# Mutations at a minibinder interface with apolipoprotein M

The target is apolipoprotein M from Percomorphaceae, a member of the lipocalin family. Its site combines a hydrophobic pocket, formed by strands, with a polar and largely basic rim.

Target sequence: MVCEKLVHPLDQLEPHHLEGKWALVAGSLNHPSSMDSLRLRDSITMYFSNSSEAPAISYTQVNRFGDQCQDLHYNVSVQRSSFTFDVGNRFELTGSFLYTSCPDCVVMQWVVKSKKRLSTDLYLLSRRREVEQQEMEEFKAQLRCYQLPTPVVMDPTKELCPEQPESQPTAAAAAAQTEETTVEQKA

Starting minibinder: MIKFEDLTEEQKEIVRAMALTGLPVENGEFFKEDDEWRIIYTLNGERYELPKEDAEEVAEILGLDD

Backbone model:
Amino acid sequence: MVCEKLVHPLDQLEPHHLEGKWALVAGSLNHPSSMDSLRLRDSITMYFSNSSEAPAISYTQVNRFGDQCQDLHYNVSVQRSSFTFDVGNRFELTGSFLYTSCPDCVVMQWVVKSKKRLSTDLYLLSRRREVEQQEMEEFKAQLRCYQLPTPVVMDPTKELCPEQPESQPTAAAAAAQTEETTVEQKA
Amino acid sequence: MIKFEDLTEEQKEIVRAMALTGLPVENGEFFKEDDEWRIIYTLNGERYELPKEDAEEVAEILGLDD
Repeated sequence: MVCEKLVHPLDQLEPHHLEGKWALVAGSLNHPSSMDSLRLRDSITMYFSNSSEAPAISYTQVNRFGDQCQDLHYNVSVQRSSFTFDVGNRFELTGSFLYTSCPDCVVMQWVVKSKKRLSTDLYLLSRRREVEQQEMEEFKAQLRCYQLPTPVVMDPTKELCPEQPESQPTAAAAAAQTEETTVEQKA
Repeated sequence: MIKFEDLTEEQKEIVRAMALTGLPVENGEFFKEDDEWRIIYTLNGERYELPKEDAEEVAEILGLDD
């Protein structure tokens, strides 16, 4: 399709569209080691929460590696369709939301910039574990516009990490408590 | 050799943030051999070594030579 539309950042992201839970369906990056690492993850879950006041949004990413879950918690500033992660001063992680015809998807373009790196990632997120073929082909067309490699497509048969109780800070601690006392309340 | 737990709290946060971008060096071992950084990390019981260019990138971001 036409690259102009496929690479054009959205004018604005709908206020509540981003909130809640997303699964990574597919991703592609032009940084080889990061692409290799993406292939090693069984699943990735992203959570966005508008806790109080814009423009800051709470972001949680849960990476699954076999039986291990890694939780990453960051604030993200969102202005229209552009975003910046609060990751300190040693590198920059910014980007924008791109067009998608999929109503329960978002497409994110991430830009990683450091002294030695300037790379671009595209991620297809969905409320579902899979998307329809035409939705995936649209994402692949976006990748071609960015000259990014064939995407890693996440295996929908691999489980997402369990949701964490708000009262516990770590996955290991939360899992232990879940088994012991509170498992039924969040499951 | 430097392990993740030997890093400063600031360096630990940087390592965690790099996992957002797909560099999973959180369980990494960092060592300098012949004036070059090597980084070996473990995922699901398997050990991986970053390519030389990426190990130098990570070392630079973390300020390991500072």

All structures and changes in binding are computed, not measured. Each variant is built on and compared with the incumbent, the best design so far. Mutations refer to the binder, and the residues contacted belong to the target.

## Helix 2 and the neighboring surface

The L62E substitution sharply reduces predicted affinity. Binder Leu62 only grazes target Arg90, whereas glutamate forms a salt bridge with Arg117 and a backbone hydrogen bond to Ser114. However, the binder shifts and its Glu57 loses a hydrogen bond to target His31, so the rearrangement may cost more than the new pairing returns.

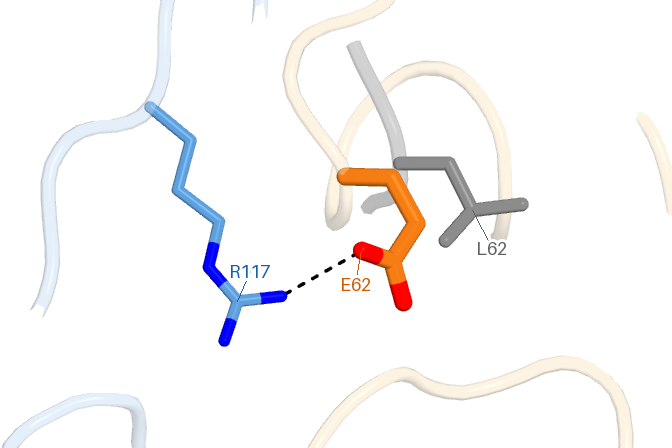
L62E near target Arg117, with the old binder overlaid on the new pose (old side chain gray, new orange, target residues blue). Here and below, any dashes link polar atoms that lie close in one sampled model; a bond that most other predictions lack is treated as absent in the text.

In this model, A17M, L43W and P51S appear to leave the binder worse at binding. Met17 retains alanine's contacts with target Tyr74, Val87 and Phe91. Trp43 adds Leu40 to the existing Phe65 contact, and Ser51 loses a marginal contact with Ser33. These small differences do not explain the decline.

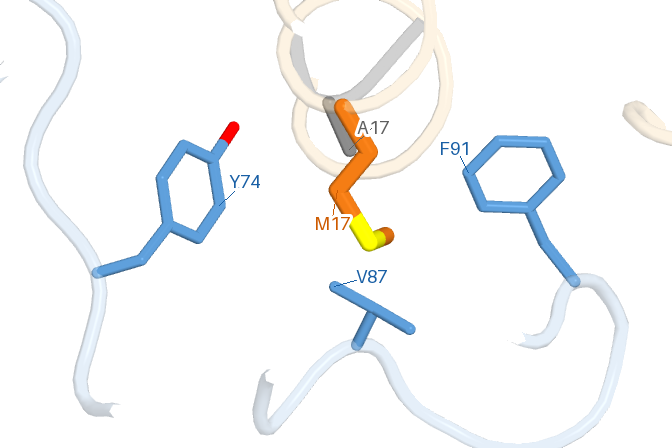
A17M with target Tyr74, Val87 and Phe91.

L20Y, E57W and E60K likely make a much looser binder, and no reliable pose emerges. In the incumbent, Leu20 fills the target pocket, while Glu57 and Glu60 lie against the basic rim. Crowding or charge repulsion could be responsible.

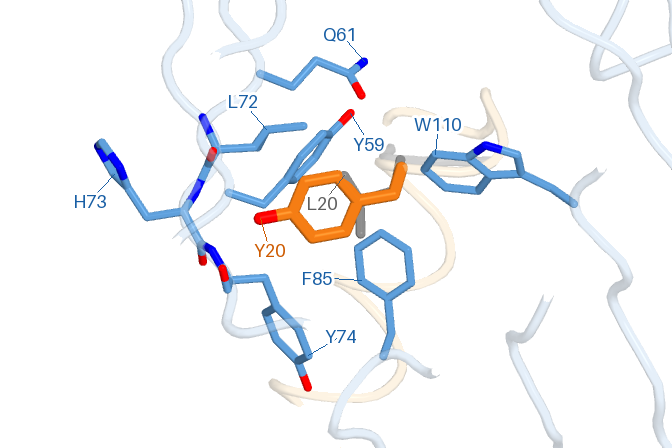
L20Y among target Tyr59, Gln61, Leu72, Tyr74, Phe85 and Trp110.

Once E57D is made, the binder is predicted to grip more tightly. Glutamate hydrogen-bonds to target His31 and rests on Arg117; aspartate instead bonds to Ser114 and rests on Lys116. The shorter acid may seat helix 2 better, since binder Ile61 also gains packing on target Arg90 and Phe91. This variant becomes the incumbent.

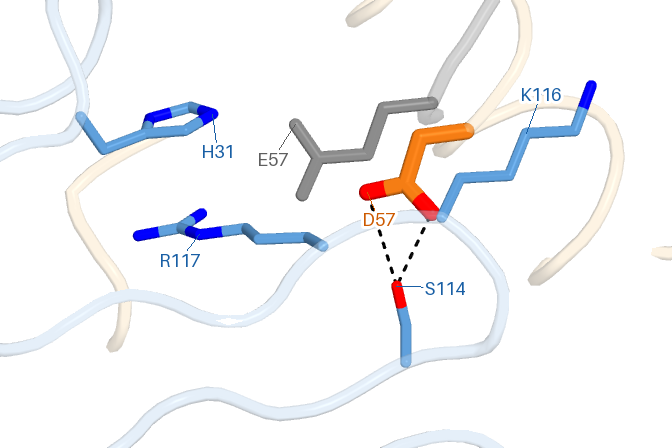
E57D with target His31, Ser114, Lys116 and Arg117.

## The pocket and its rim

The binder is altered by L20T, N44D and L50V, and its modelled grip is greatly loosened. Thr20 hydrogen-bonds to target Tyr74 and reaches Trp110, but gives up leucine's packing on Leu72, Phe85 and Leu93. Asp44 loses Phe65, and Val50 has no stable partner. Polarity in the pocket is one plausible cost.

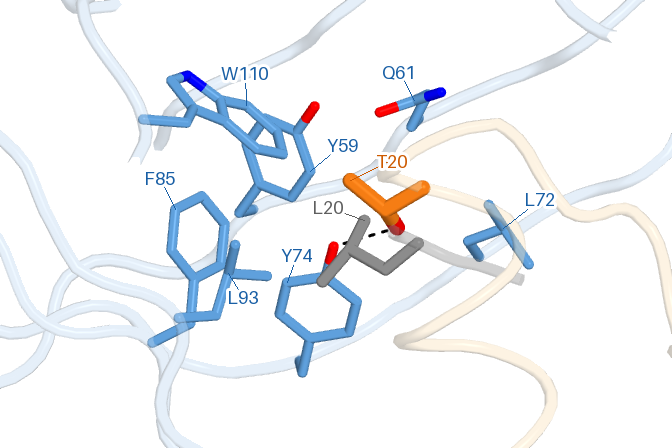
L20T with target Leu72, Tyr74, Phe85, Leu93 and Trp110.

Together, L23K, D54L and E60L greatly weaken predicted binding, leaving no dependable pose. Lys23 puts a charge where leucine lay against target His31 and Ser33. The new leucines cannot reproduce Asp54's hydrogen bonds to those residues or Glu60's salt bridges with Lys115 and Lys116.

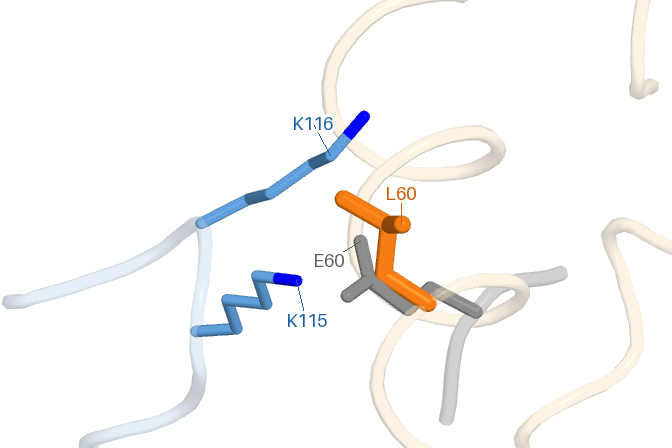
E60L near target Lys115 and Lys116, with the variant overlaid on the earlier pose.

The E9V, R16L and E56Y substitutions reduce predicted affinity. Binder position 9 stays off the interface. Leu16 trades arginine's backbone hydrogen bond to target Tyr74 for packing on Leu72, and Tyr56 settles against Lys116, which glutamate only skimmed. The added packing yields no net benefit, for unclear reasons.

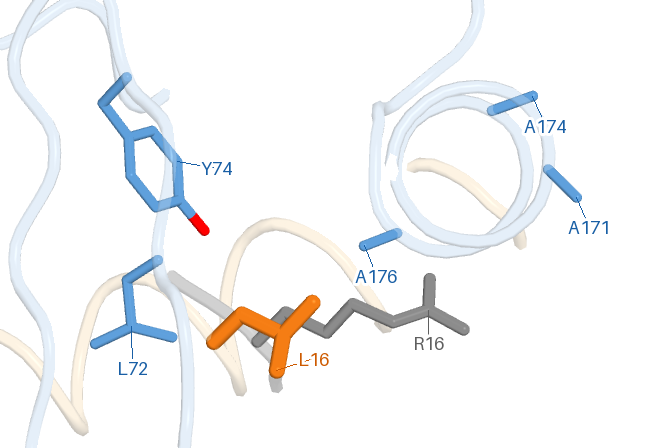
R16L with target Leu72 and Tyr74.

In this model, L20A appears to leave binding about the same. Alanine keeps target Tyr74 and gains a backbone hydrogen bond to Gln61, but loses Leu72, Phe85 and Leu93. The binder shifts, bringing its Glu13 and Ile14 onto target Phe85, which may compensate. The incumbent retains Leu20.

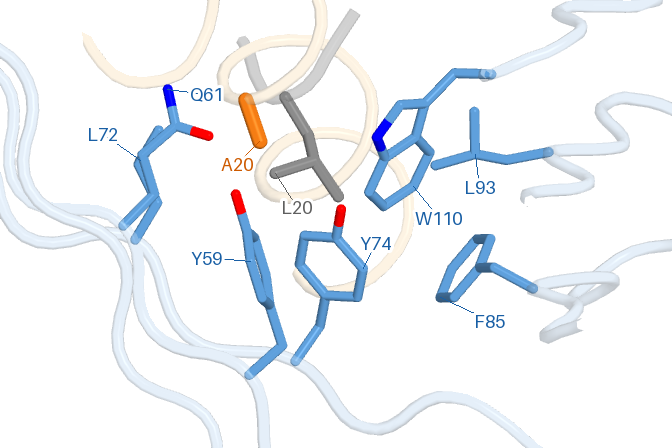
L20A with target Gln61, Leu72, Tyr74, Phe85 and Leu93.

R16Q, T21V and L62R likely make the binder far looser than the incumbent. Gln16 preserves the backbone bond to target Tyr74, and Arg62 finds no lasting contact. Val21 keeps threonine's backbone bonds but lacks its hydroxyl and exchanges Phe91 for Leu93. The contacts do not account for so large a loss.

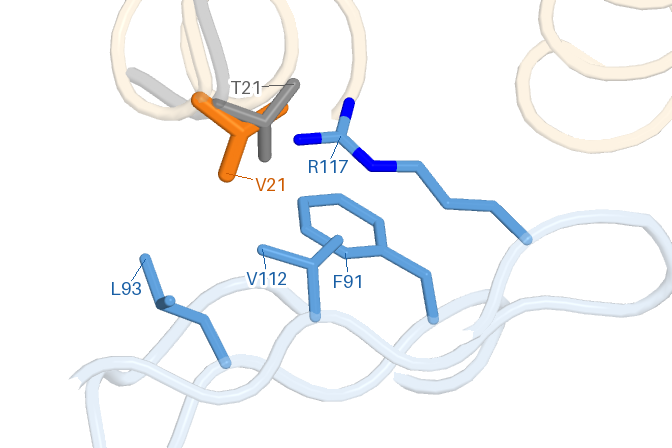
T21V with target Phe91, Leu93, Val112 and Arg117.

With L20N, the binder is expected to grip more loosely. Asparagine touches target Tyr74 and Trp110 but abandons Leu72, Phe85 and Leu93. Because alanine is tolerated, the penalty probably reflects burying an amide without a hydrogen-bond partner more than losing bulk.

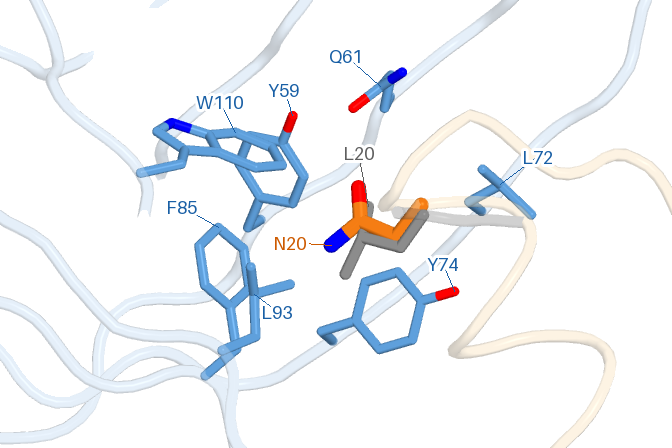
L20N with target Leu72, Tyr74, Phe85, Leu93 and Trp110.

## Helix 1 and the following loop

A19Q, D54Q and L62F alter the binder, and its predicted grip loosens markedly. Gln19 keeps target Leu72 and adds a hydrogen bond to Gln70, while Phe62 remains peripheral. Gln54 merely rests on His31 and Ser33, to which aspartate hydrogen-bonds; losing those bonds may outweigh the gain.

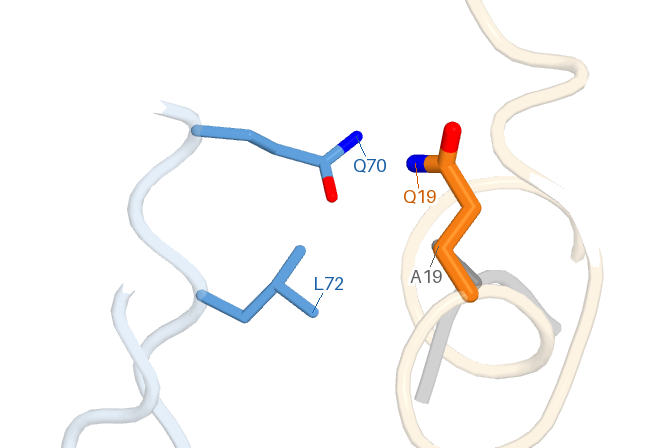
A19Q with target Gln70 and Leu72.

The combined effect of R16N, L23A and E26N is to strengthen predicted binding. Asn16 packs on target Leu72 in place of the backbone bond to Tyr74, which binder Glu13 now supplies. Ala23 withdraws from His31 and Ser33, and Asn26 preserves the bond to Gln70. Smaller side chains may let this segment settle closer, as the backbone of binder Ala19 now bonds to target Arg41 and Asn63. All three mutations enter the incumbent, with their individual contributions unresolved.

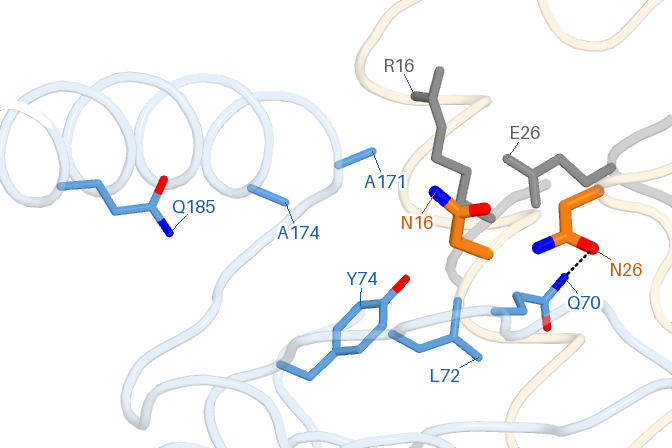
R16N and E26N with target Gln70, Leu72 and Tyr74.

## Both helices and the binder's sheet

The Y48I, L50Y and I61W substitutions strongly reduce predicted affinity. Ile48 loses tyrosine's packing on target Leu40, and Tyr50 remains marginal. Trp61 keeps Phe91 and hydrogen-bonds to Ser114, but loses Arg90. Its rigid ring may also displace binder Met18, which leaves target Phe91.

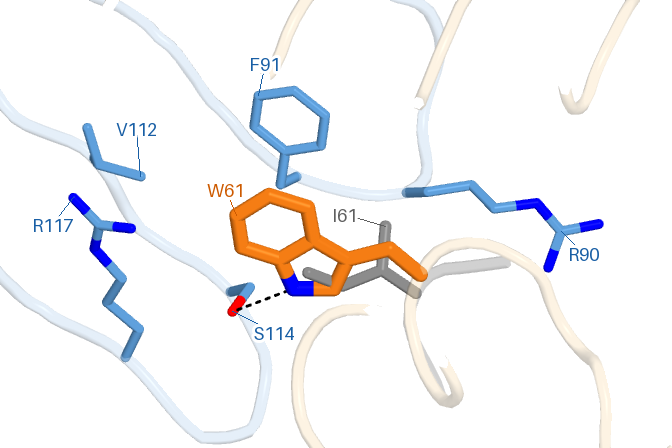
I61W with target Arg90, Phe91 and Ser114.

In this model, E13I, L50E and D57Y appear to worsen binding. Ile13 keeps the backbone bond to target Tyr74 and adds Val87, while Glu50 has no steady partner. Tyr57 still bonds to Ser114 but moves from Lys116 to Arg117. Removing an acid beside the basic rim may contribute, as may the loss of binder Thr21's hydrogen bond to target Asp121.

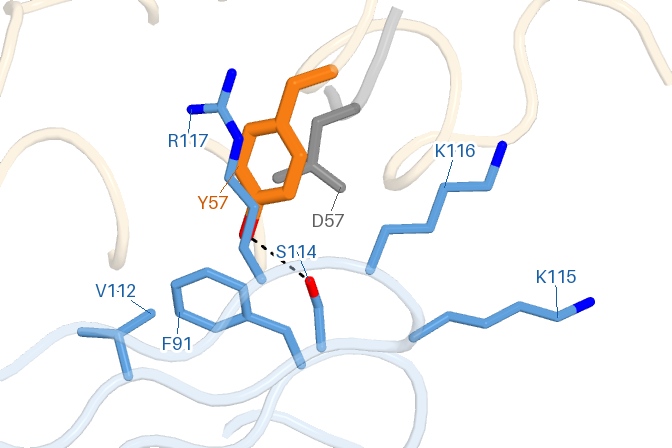
D57Y with target Ser114, Lys116 and Arg117.

E13Y, L20F and L62Q likely make a far looser binder. The pose changes: Tyr13 moves from target Tyr74 to Gln70, Gln62 bonds to Arg117, and Phe20 leaves Leu72, Tyr74, Phe85 and Leu93 for Leu24, Ile44, Met46 and Tyr123. Binder Thr21 loses its bonds to target Asp121 and Tyr123. The phenyl ring may not fit where leucine sat.

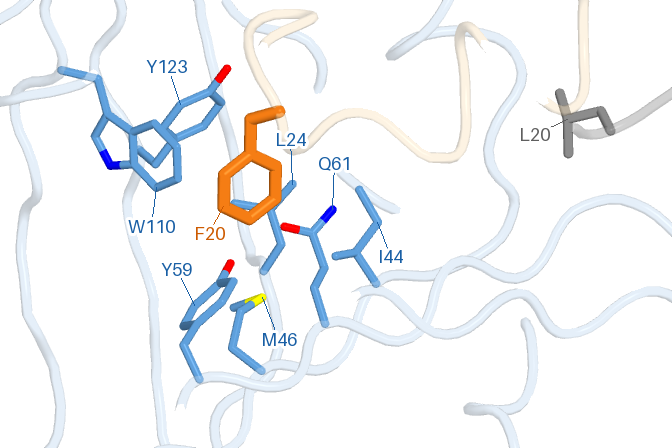
L20F with target Leu24, Ile44, Met46, Trp110 and Tyr123, with the old binder overlaid on the new pose.

Once V15A, L43I and I61R are made, the binder is predicted to grip more tightly. Position 15 stays off the interface, and Ile43 retains target Leu40 and Phe65. Arg61 keeps Phe91 and Ser114 and replaces packing on Arg90 with a backbone hydrogen bond. Its flexible chain may suit this edge despite the like charge of target Arg117, although no mutation is isolated. All three are kept.

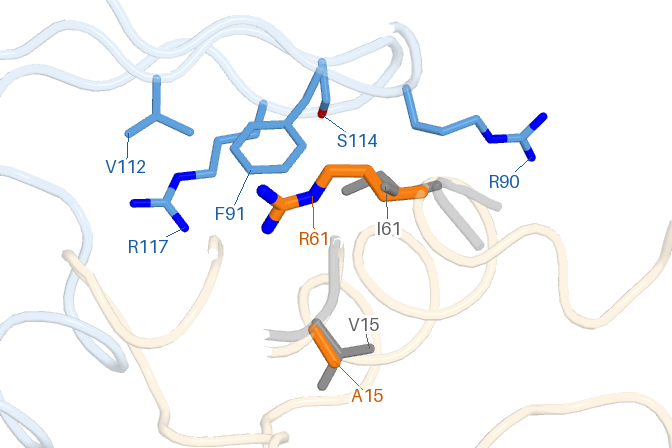
I61R and V15A with target Arg90, Phe91, Ser114 and Arg117.

## The assembled interface

This last variant is the best overall, carrying V15A, R16N, L23A, E26N, L43I, E57D and I61R. It has a confidently modelled interface and far stronger predicted binding than the starting design.

Final sequence: MIKFEDLTEEQKEIANAMALTGAPVNNGEFFKEDDEWRIIYTINGERYELPKEDAEDVAERLGLDD

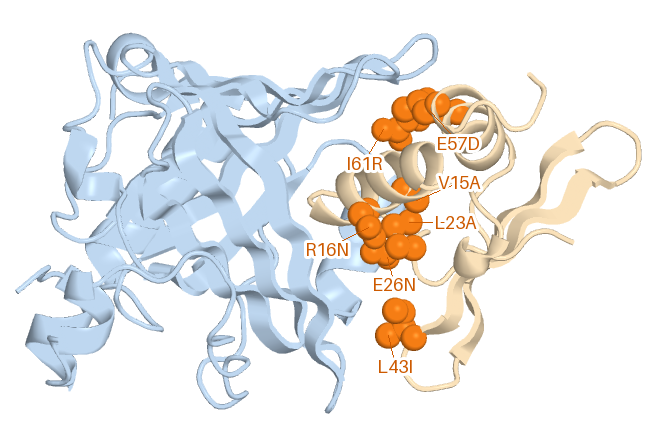
The final complex, with the target pale blue, the binder pale orange and side chains that differ from the start as orange spheres.

The predictions favor a nonpolar, nonaromatic residue at binder position 20, in the pocket around target Tyr74, Phe85 and Trp110. Leucine fills it, and alanine is tolerated with a shifted pose. Around it, the preferred design uses compact residues at positions 16, 17, 19, 22 and 23, with close backbone hydrogen bonding, and Thr21 bonds to target Asp121 and Tyr123. Binder Ile43 and Tyr48 provide hydrophobic cover for target Leu40, with Ile43 also reaching Phe65.

Along the rim, the predictions favor acids on helix 2: Asp54 for target His31 and Ser33, Asp57 for Ser114 and Lys116, and Glu60 for Lys115. Isoleucine or arginine at binder position 61 packs on target Phe91.

The clearest changes to avoid are asparagine at binder position 20 and glutamate at 62, each unfavorable alone. Aromatics at 20, 57 or 61 and other replacements of Leu62 also accompany weaker predicted binding, though only in combinations.